User: The target is a DUF4258 domain-containing protein from Cyanophyceae: MSKVDFIISNHAAIEINRRNIRIEDIQQVLNSPQQIISARPGRKIYQSIVDMGGKQYLLRLIVDEENPPVLVTVYRTSKVQKYWR

The starting nanobody, numbered sequentially along its chain, is: EVQLVESGGGLVQPGGSLRLSCAASGFTDDYLLMSWVRQAPGKGLEWVATINGFGSSTDYVDSVQGRFTISRDNAKKSLYLQMNSLRAEDTAVYYCARSYLSGGSGGDPGAKRGQGTLVTVSS

Predicted structure:
Amino acid sequence: MSKVDFIISNHAAIEINRRNIRIEDIQQVLNSPQQIISARPGRKIYQSIVDMGGKQYLLRLIVDEENPPVLVTVYRTSKVQKYWR
Amino acid sequence: EVQLVESGGGLVQPGGSLRLSCAASGFTDDYLLMSWVRQAPGKGLEWVATINGFGSSTDYVDSVQGRFTISRDNAKKSLYLQMNSLRAEDTAVYYCARSYLSGGSGGDPGAKRGQGTLVTVSS
Repeated sequence: MSKVDFIISNHAAIEINRRNIRIEDIQQVLNSPQQIISARPGRKIYQSIVDMGGKQYLLRLIVDEENPPVLVTVYRTSKVQKYWR
Repeated sequence: EVQLVESGGGLVQPGGSLRLSCAASGFTDDYLLMSWVRQAPGKGLEWVATINGFGSSTDYVDSVQGRFTISRDNAKKSLYLQMNSLRAEDTAVYYCARSYLSGGSGGDPGAKRGQGTLVTVSS
């Protein structure tokens, strides 16, 4: 199992708090994403479908490919089909 | 600039308990993620636990789940790790770290951690 360290940007930390996203869900997506999509050179989107309060969301984590990589921001969306590849 | 100072380490017998503290000083955004990481003698860094800015969500490495509790007091700008049922393999220097999340092995949180506090679990 590959384990990866991430720097959490201030903005991402704020969004995690404001949206009450569980650390467990963030960890699961970072360590075992269902999909990784290239947003642009040097930037990836790690994403998985997660259950939050009995509803299904796509949790999307925007990651800059630094060393170590940086979580730039996070959000969830019920519009899974719009972003699912 | 935020400075982090860990304290509360010491020598304890297996099965014992310790409570570690981490004090933040300087300018700080009290709502940021905080983590505990540890380094056993001769080993790399291991992530231990993380807590979100308001203390509403936590996560732990499997080896300490159910024995350790991370908490914070934002009014005191302090982070805590309550360690119960300590084992010899918990012997390490413990560091608090800001804005860091790991899968539990390797990696350097860089300048976002303190100097550490030594916990020794020995008979």

Advisor: All structures and effects described here come from computation, not from experiment.

User: With the starting nanobody as the reference, what does Ser57 to Gly do?

Advisor: It causes a large predicted loss. In CDR2, the Ser57 hydroxyl hydrogen-bonds to the backbone of target Ile23. Glycine has no side chain to make that bond, a plausible cause, though the mutant cannot be placed reliably on the target.

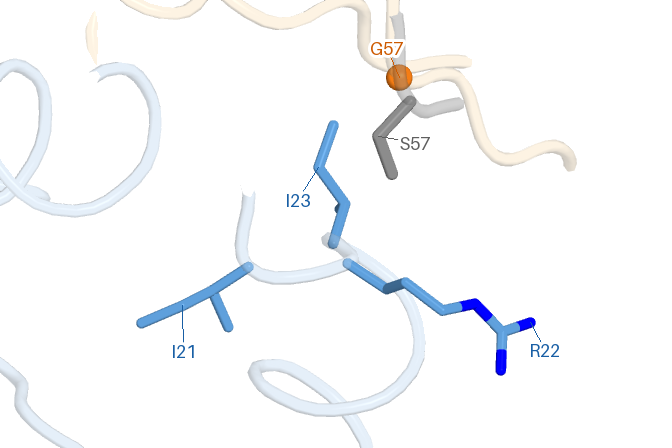
Ser57 to Gly near target Ile21, Arg22 and Ile23, with the old side chain gray, the new orange and target residues blue. Each close-up shows one of several predicted models, with close polar atoms joined by dashes; the discussion ignores those that don't recur across predictions.

User: What about Ser105 to Arg with Gly106 to Lys?

Advisor: Predicted binding is much weaker. The original CDR3 residues only graze the target around Lys3 and Asp5. Two long, positive side chains may disturb the loop, but the mutant's position is uncertain.

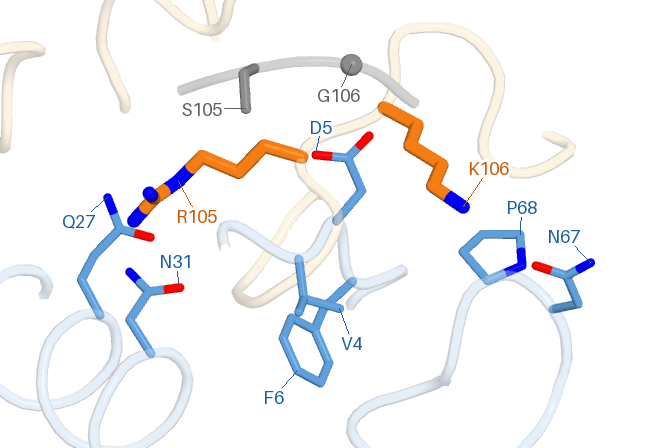
Ser105 to Arg and Gly106 to Lys, overlaid on the reference pose near target Val4, Asp5 and Phe6.

User: And Asp59 to Ser with Ser99 to Ile?

Advisor: The modelled interface deteriorates sharply. In the reference, CDR2's Asp59 rests against target Ile23, Glu24 and Gln27, while CDR3's Ser99 pairs backbones with target Ile8. No dependable complex emerges, and either change could be responsible.

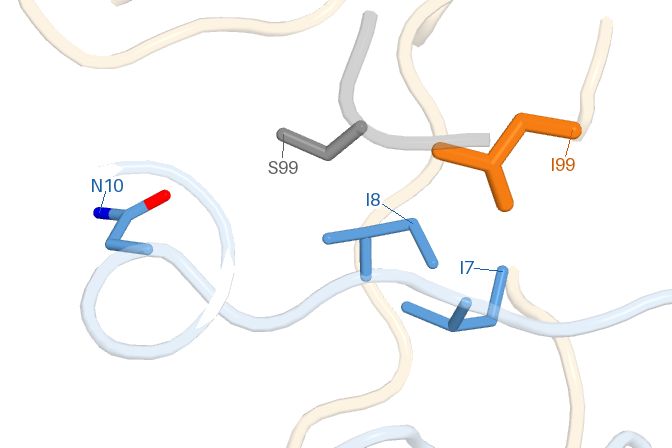
Ser99 to Ile, overlaid on the reference pose beside target Ile7, Ile8 and Asn10.

User: How does Leu32 to Phe with Gly53 to Tyr fare?

Advisor: It gives a predicted loss. Leu32 in CDR1 contacts target Asn10, and the backbone of Gly53 in CDR2 hydrogen-bonds to target Asn17. Two aromatic rings may crowd this target helix, although their placement is unresolved.

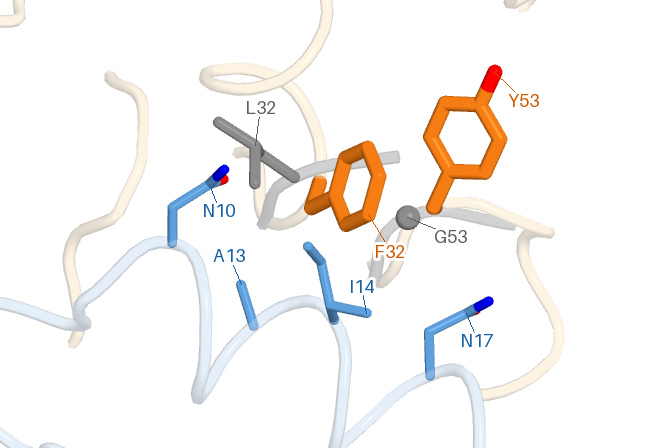
Leu32 to Phe and Gly53 to Tyr beside target Asn10, Ala13, Ile14 and Asn17.

User: What happens with Lys112 to Tyr?

Advisor: Predicted binding is much stronger, and this mutant becomes the reference. Lys112 in CDR3 hardly reaches target Ile7, whereas tyrosine lies against it, as binder Tyr100 now does too. A broad ring probably covers this hydrophobic side chain better than a flexible, charged lysine. That apparently outweighs losing the contacts of binder Leu33 and Leu101 with target Ala13 and Ile26, and the backbone bond from binder Ser102 to target Gln27.

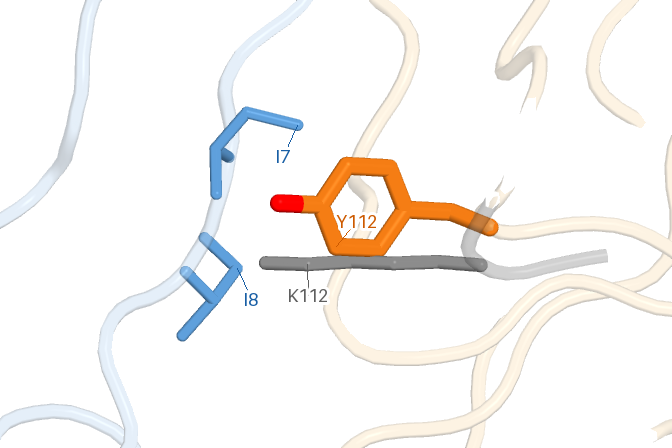
Lys112 to Tyr beside target Ile7 and Ile8.

User: What about Gly53 to Asn with Gly103 to Ile?

Advisor: The predicted loss is large. Both glycines hydrogen-bond through their backbones, Gly53 to target Asn17 and CDR3's Gly103 to target Val4. Side chains might restrict the loop shapes those bonds need, but there is no reliable structure to confirm it.

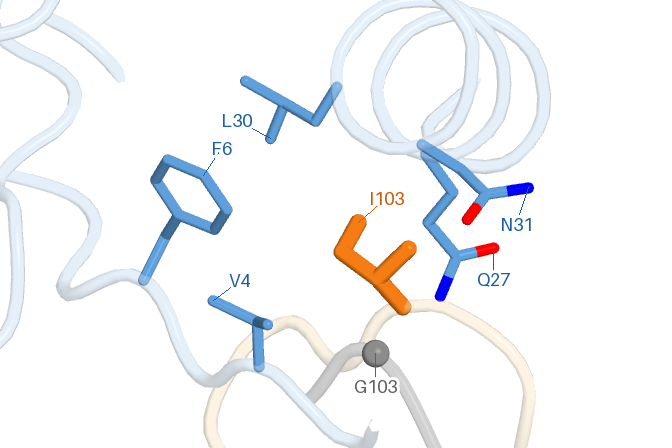
Gly103 to Ile near target Val4, Phe6, Gln27, Leu30 and Asn31.

User: And Gly53 to Leu with Leu101 to Tyr?

Advisor: Predicted binding is far weaker. Leu101 in CDR3 pairs backbones with target Phe6 and nestles against target Ile8 and Gln27. Tyrosine may be too large or polar there, and leucine may upset Gly53's bond to target Asn17. How this mutant sits is unclear.

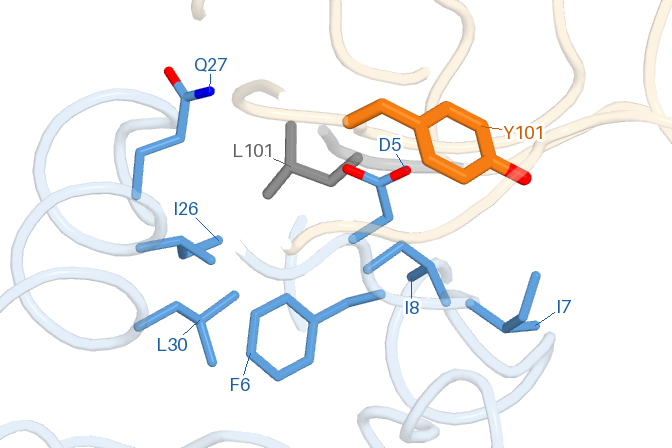
Leu101 to Tyr, overlaid on the reference pose among target Phe6, Ile8, Gln27 and Leu30.

User: What does Ser105 to Asn do?

Advisor: Predicted binding is essentially unchanged, so the reference stays. Ser105 only brushes target Lys3, and asparagine finds no lasting partner, consistent with a position that contributes little directly.

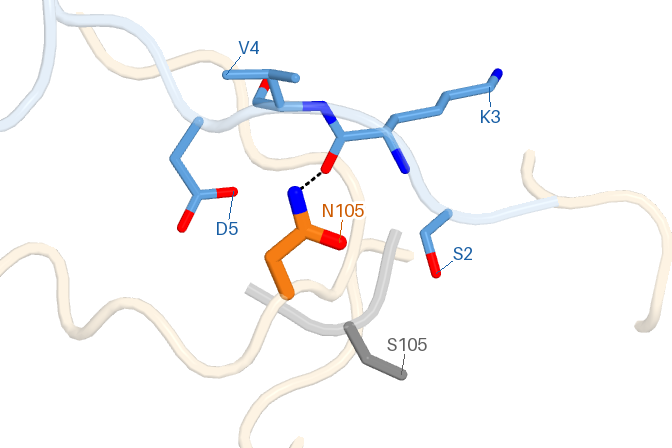
Ser105 to Asn near target Ser2, Lys3, Val4 and Asp5.

User: How about Leu101 to Phe?

Advisor: The modelled interface deteriorates greatly. Phenylalanine keeps the backbone bond to target Phe6 and the contacts with Ile8 and Gln27, and also reaches target Leu30. The contacts alone do not explain the loss; the ring may fit this mostly hydrophobic space poorly.

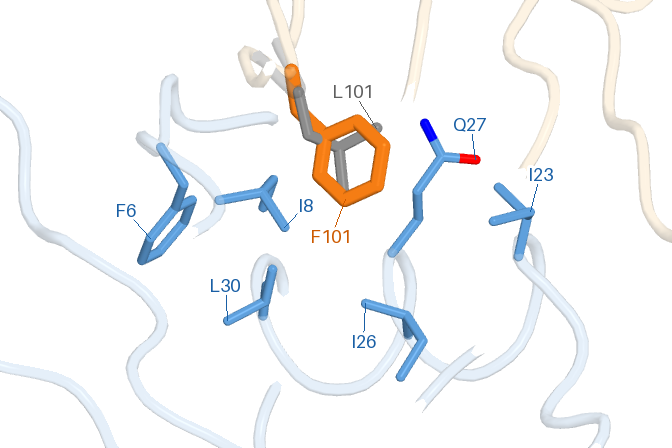
Leu101 to Phe among target Phe6, Ile8, Gln27 and Leu30.

User: And Leu101 to Ile?

Advisor: Predicted binding is weaker. Isoleucine keeps the same partners, and binder Ser102 regains its backbone bond to target Gln27, but binder Tyr100 loses touch with target Ile7. Since isoleucine matches leucine in size and branches closer to the backbone, shape seems to matter here.

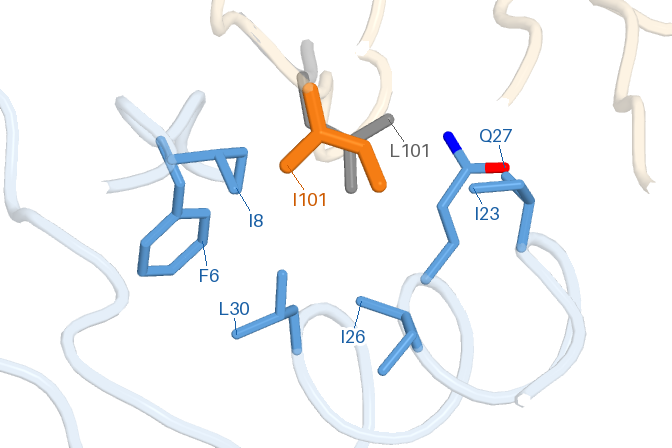
Leu101 to Ile among target Phe6, Ile8, Ile26 and Gln27.

User: What comes of Thr50 to Tyr?

Advisor: A large predicted loss follows. Thr50 in CDR2 sits against target Ile23, where a much bigger side chain may lack room. The mutant has no trustworthy pose, so crowding remains an inference.

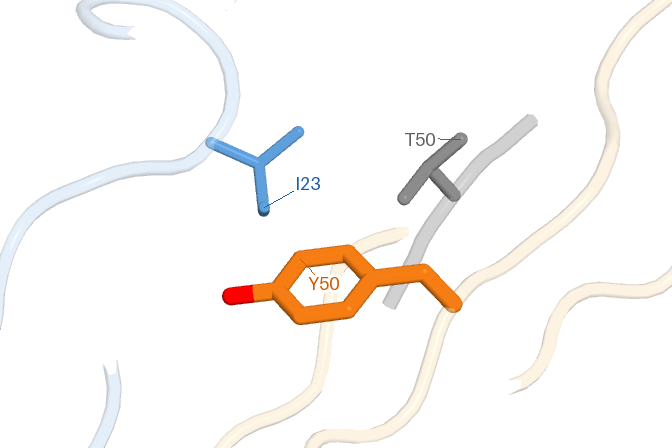
Thr50 to Tyr beside target Ile23.

User: What about Ser102 to Gly?

Advisor: The modelled interface improves, making this the reference, with Tyr112 retained. Ser102 in CDR3 hydrogen-bonds to target Asp5, while glycine merely skims target Val4, Asp5 and Gln27. Binder Leu33 gains contact with target Ile8, and binder Tyr100 leaves target Ile7. Glycine's flexibility may let the loop settle in a way worth more than the lost bond.

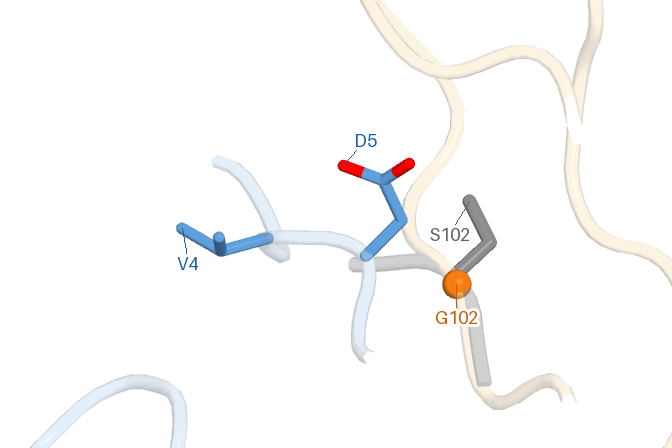
Ser102 to Gly beside target Val4 and Asp5.

User: How does Ser56 to Leu compare?

Advisor: It brings a predicted loss. Ser56 in CDR2 lightly touches target Asn20, whereas leucine holds no stable contact. Binder Gly102 gains a backbone bond to target Gln27, but a hydrophobic group left exposed at a polar edge may cost more.

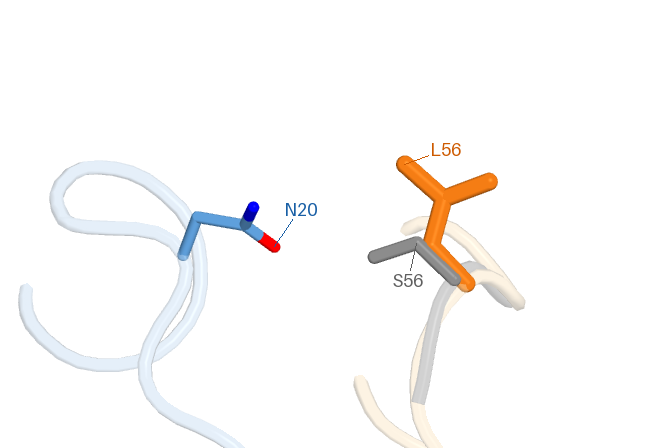
Ser56 to Leu near target Asn20.

User: And Phe54 to His?

Advisor: The modelled interface holds about level, and the reference keeps Phe54. Either ring at this CDR2 position leans on target Asn17, suggesting that a flat surface matters more than hydrophobicity.

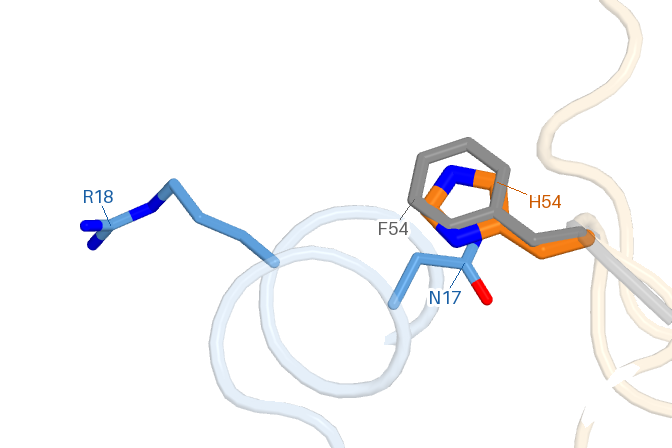
Phe54 to His beside target Asn17 and Arg18.

User: What about Leu101 to Ile with Gly103 to Val?

Advisor: Together they weaken predicted binding. Ile101 retains leucine's partners, Val103 replaces glycine's glancing contacts with closer ones to target Lys3, Gln27 and Asn31, and binder Gly102 gains a backbone bond to target Gln27. Isoleucine alone is unfavorable in an earlier reference, so it may contribute; valine's own effect is unknown.

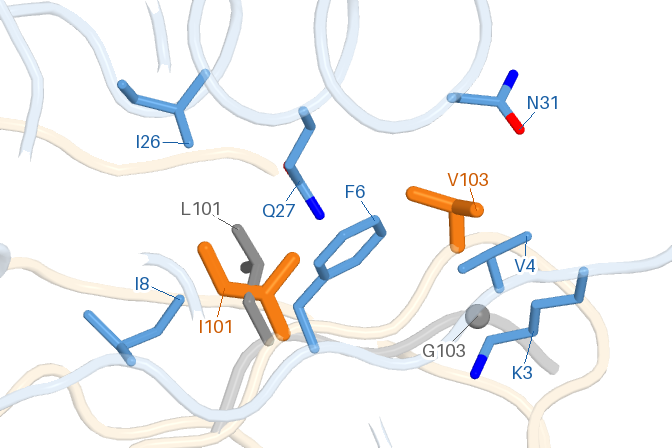
Leu101 to Ile and Gly103 to Val among target Lys3, Phe6, Ile8, Gln27 and Asn31.

User: What does Gly53 to His do?

Advisor: Predicted binding becomes much weaker. Histidine keeps the backbone bond to target Asn17, but CDR1's Tyr31 loses its own bond to that residue. Binder Asp59 also comes near the similarly negative target Glu24, while binder Gly102 gains a backbone bond to target Gln27. Every mutant replacing Gly53 fares worse, and this single change suggests that a side chain there shifts the binder's seating.

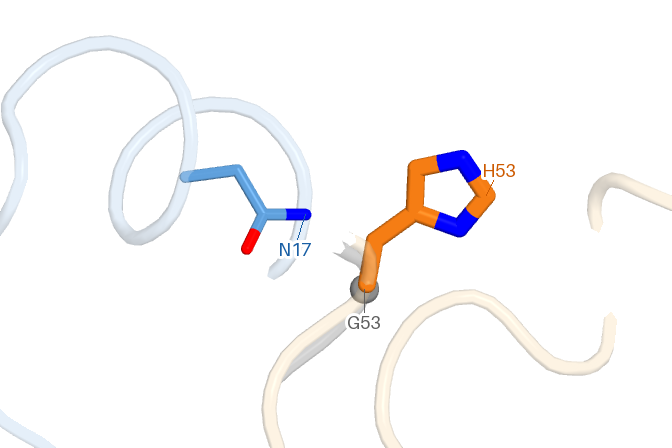
Gly53 to His beside target Asn17.

User: And Asn52 to Met?

Advisor: The modelled interface deteriorates markedly. Asn52 in CDR2 contacts target Ile23; methionine also reaches target Ile16 and Asn17. That Asn17 gains a hydrogen bond from binder Ser56 but loses those with the backbones of binder Tyr31 and Gly53. The longer side chain seems to trade valuable bonds for less useful packing.

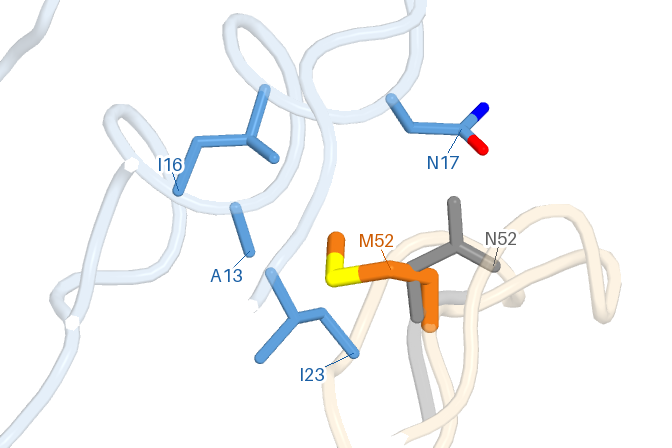
Asn52 to Met among target Ala13, Ile16, Asn17 and Ile23.

User: What happens with Asp59 to Ser plus Gly104 to Ala?

Advisor: There is a predicted gain, and this mutant becomes the reference. Ser59 stays against target Ile23, drops the contact with target Glu24 and hydrogen-bonds to target Gln27, plausibly easing charge repulsion. In CDR3, Gly104 scarcely meets target Lys3, whereas Ala104 pairs backbones with target Ser2. Neither change can be credited alone, though the result hints that Ile99 is the burden in the earlier Ser59 mutant.

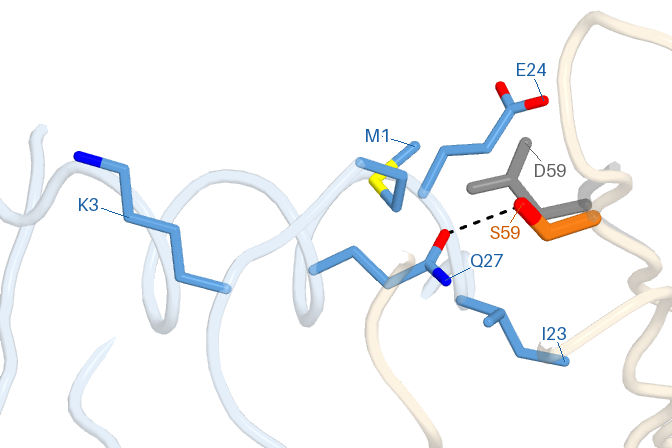
Asp59 to Ser near target Ile23, Glu24 and Gln27.

User: Which design is best overall, and what does this target want from a binder?

Advisor: The best combines Asp59 to Ser, Ser102 to Gly, Gly104 to Ala and Lys112 to Tyr, with far stronger predicted binding than the start: EVQLVESGGGLVQPGGSLRLSCAASGFTDDYLLMSWVRQAPGKGLEWVATINGFGSSTSYVDSVQGRFTISRDNAKKSLYLQMNSLRAEDTAVYYCARSYLGGASGGDPGAYRGQGTLVTVSS

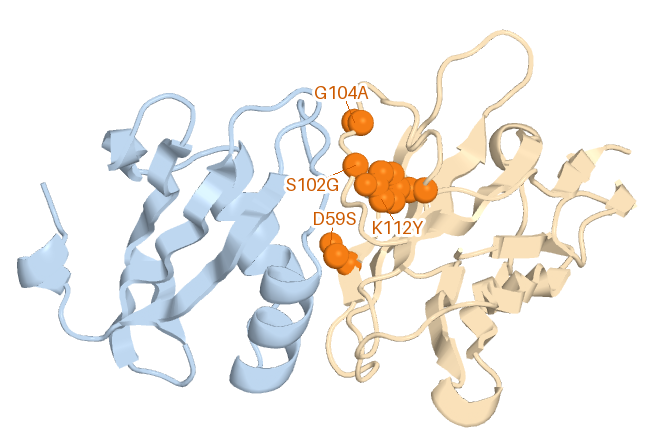
The final complex, with the target pale blue, the binder pale orange and side chains that differ from the start as orange spheres.

The predictions favor a CDR3 that follows the target's N-terminal stretch, with Ser99, Leu101 and Ala104 pairing backbones with target Ile8, Phe6 and Ser2, and Tyr100, Gly103 and Gly107 hydrogen-bonding to target Asp5. They prefer leucine at 101, flexible glycine at 102 and an aromatic tyrosine at 112 to cover target Ile7.

In CDR2, they favor small polar residues around target Ile23: Thr50 against its side chain, Ser57 bonding to its backbone and probably an uncharged Ser59 reaching target Gln27. Target Asn17 is best served by backbone bonds from binder Tyr31 and Gly53, with a ring at 54.

They argue against extra bulk at binder positions 50, 52 and 53, leucine at 56, removing the hydroxyl at 57, and aromatic or beta-branched residues at 101. Touching more of the target is no guarantee of a predicted gain, especially when existing backbone bonds give way.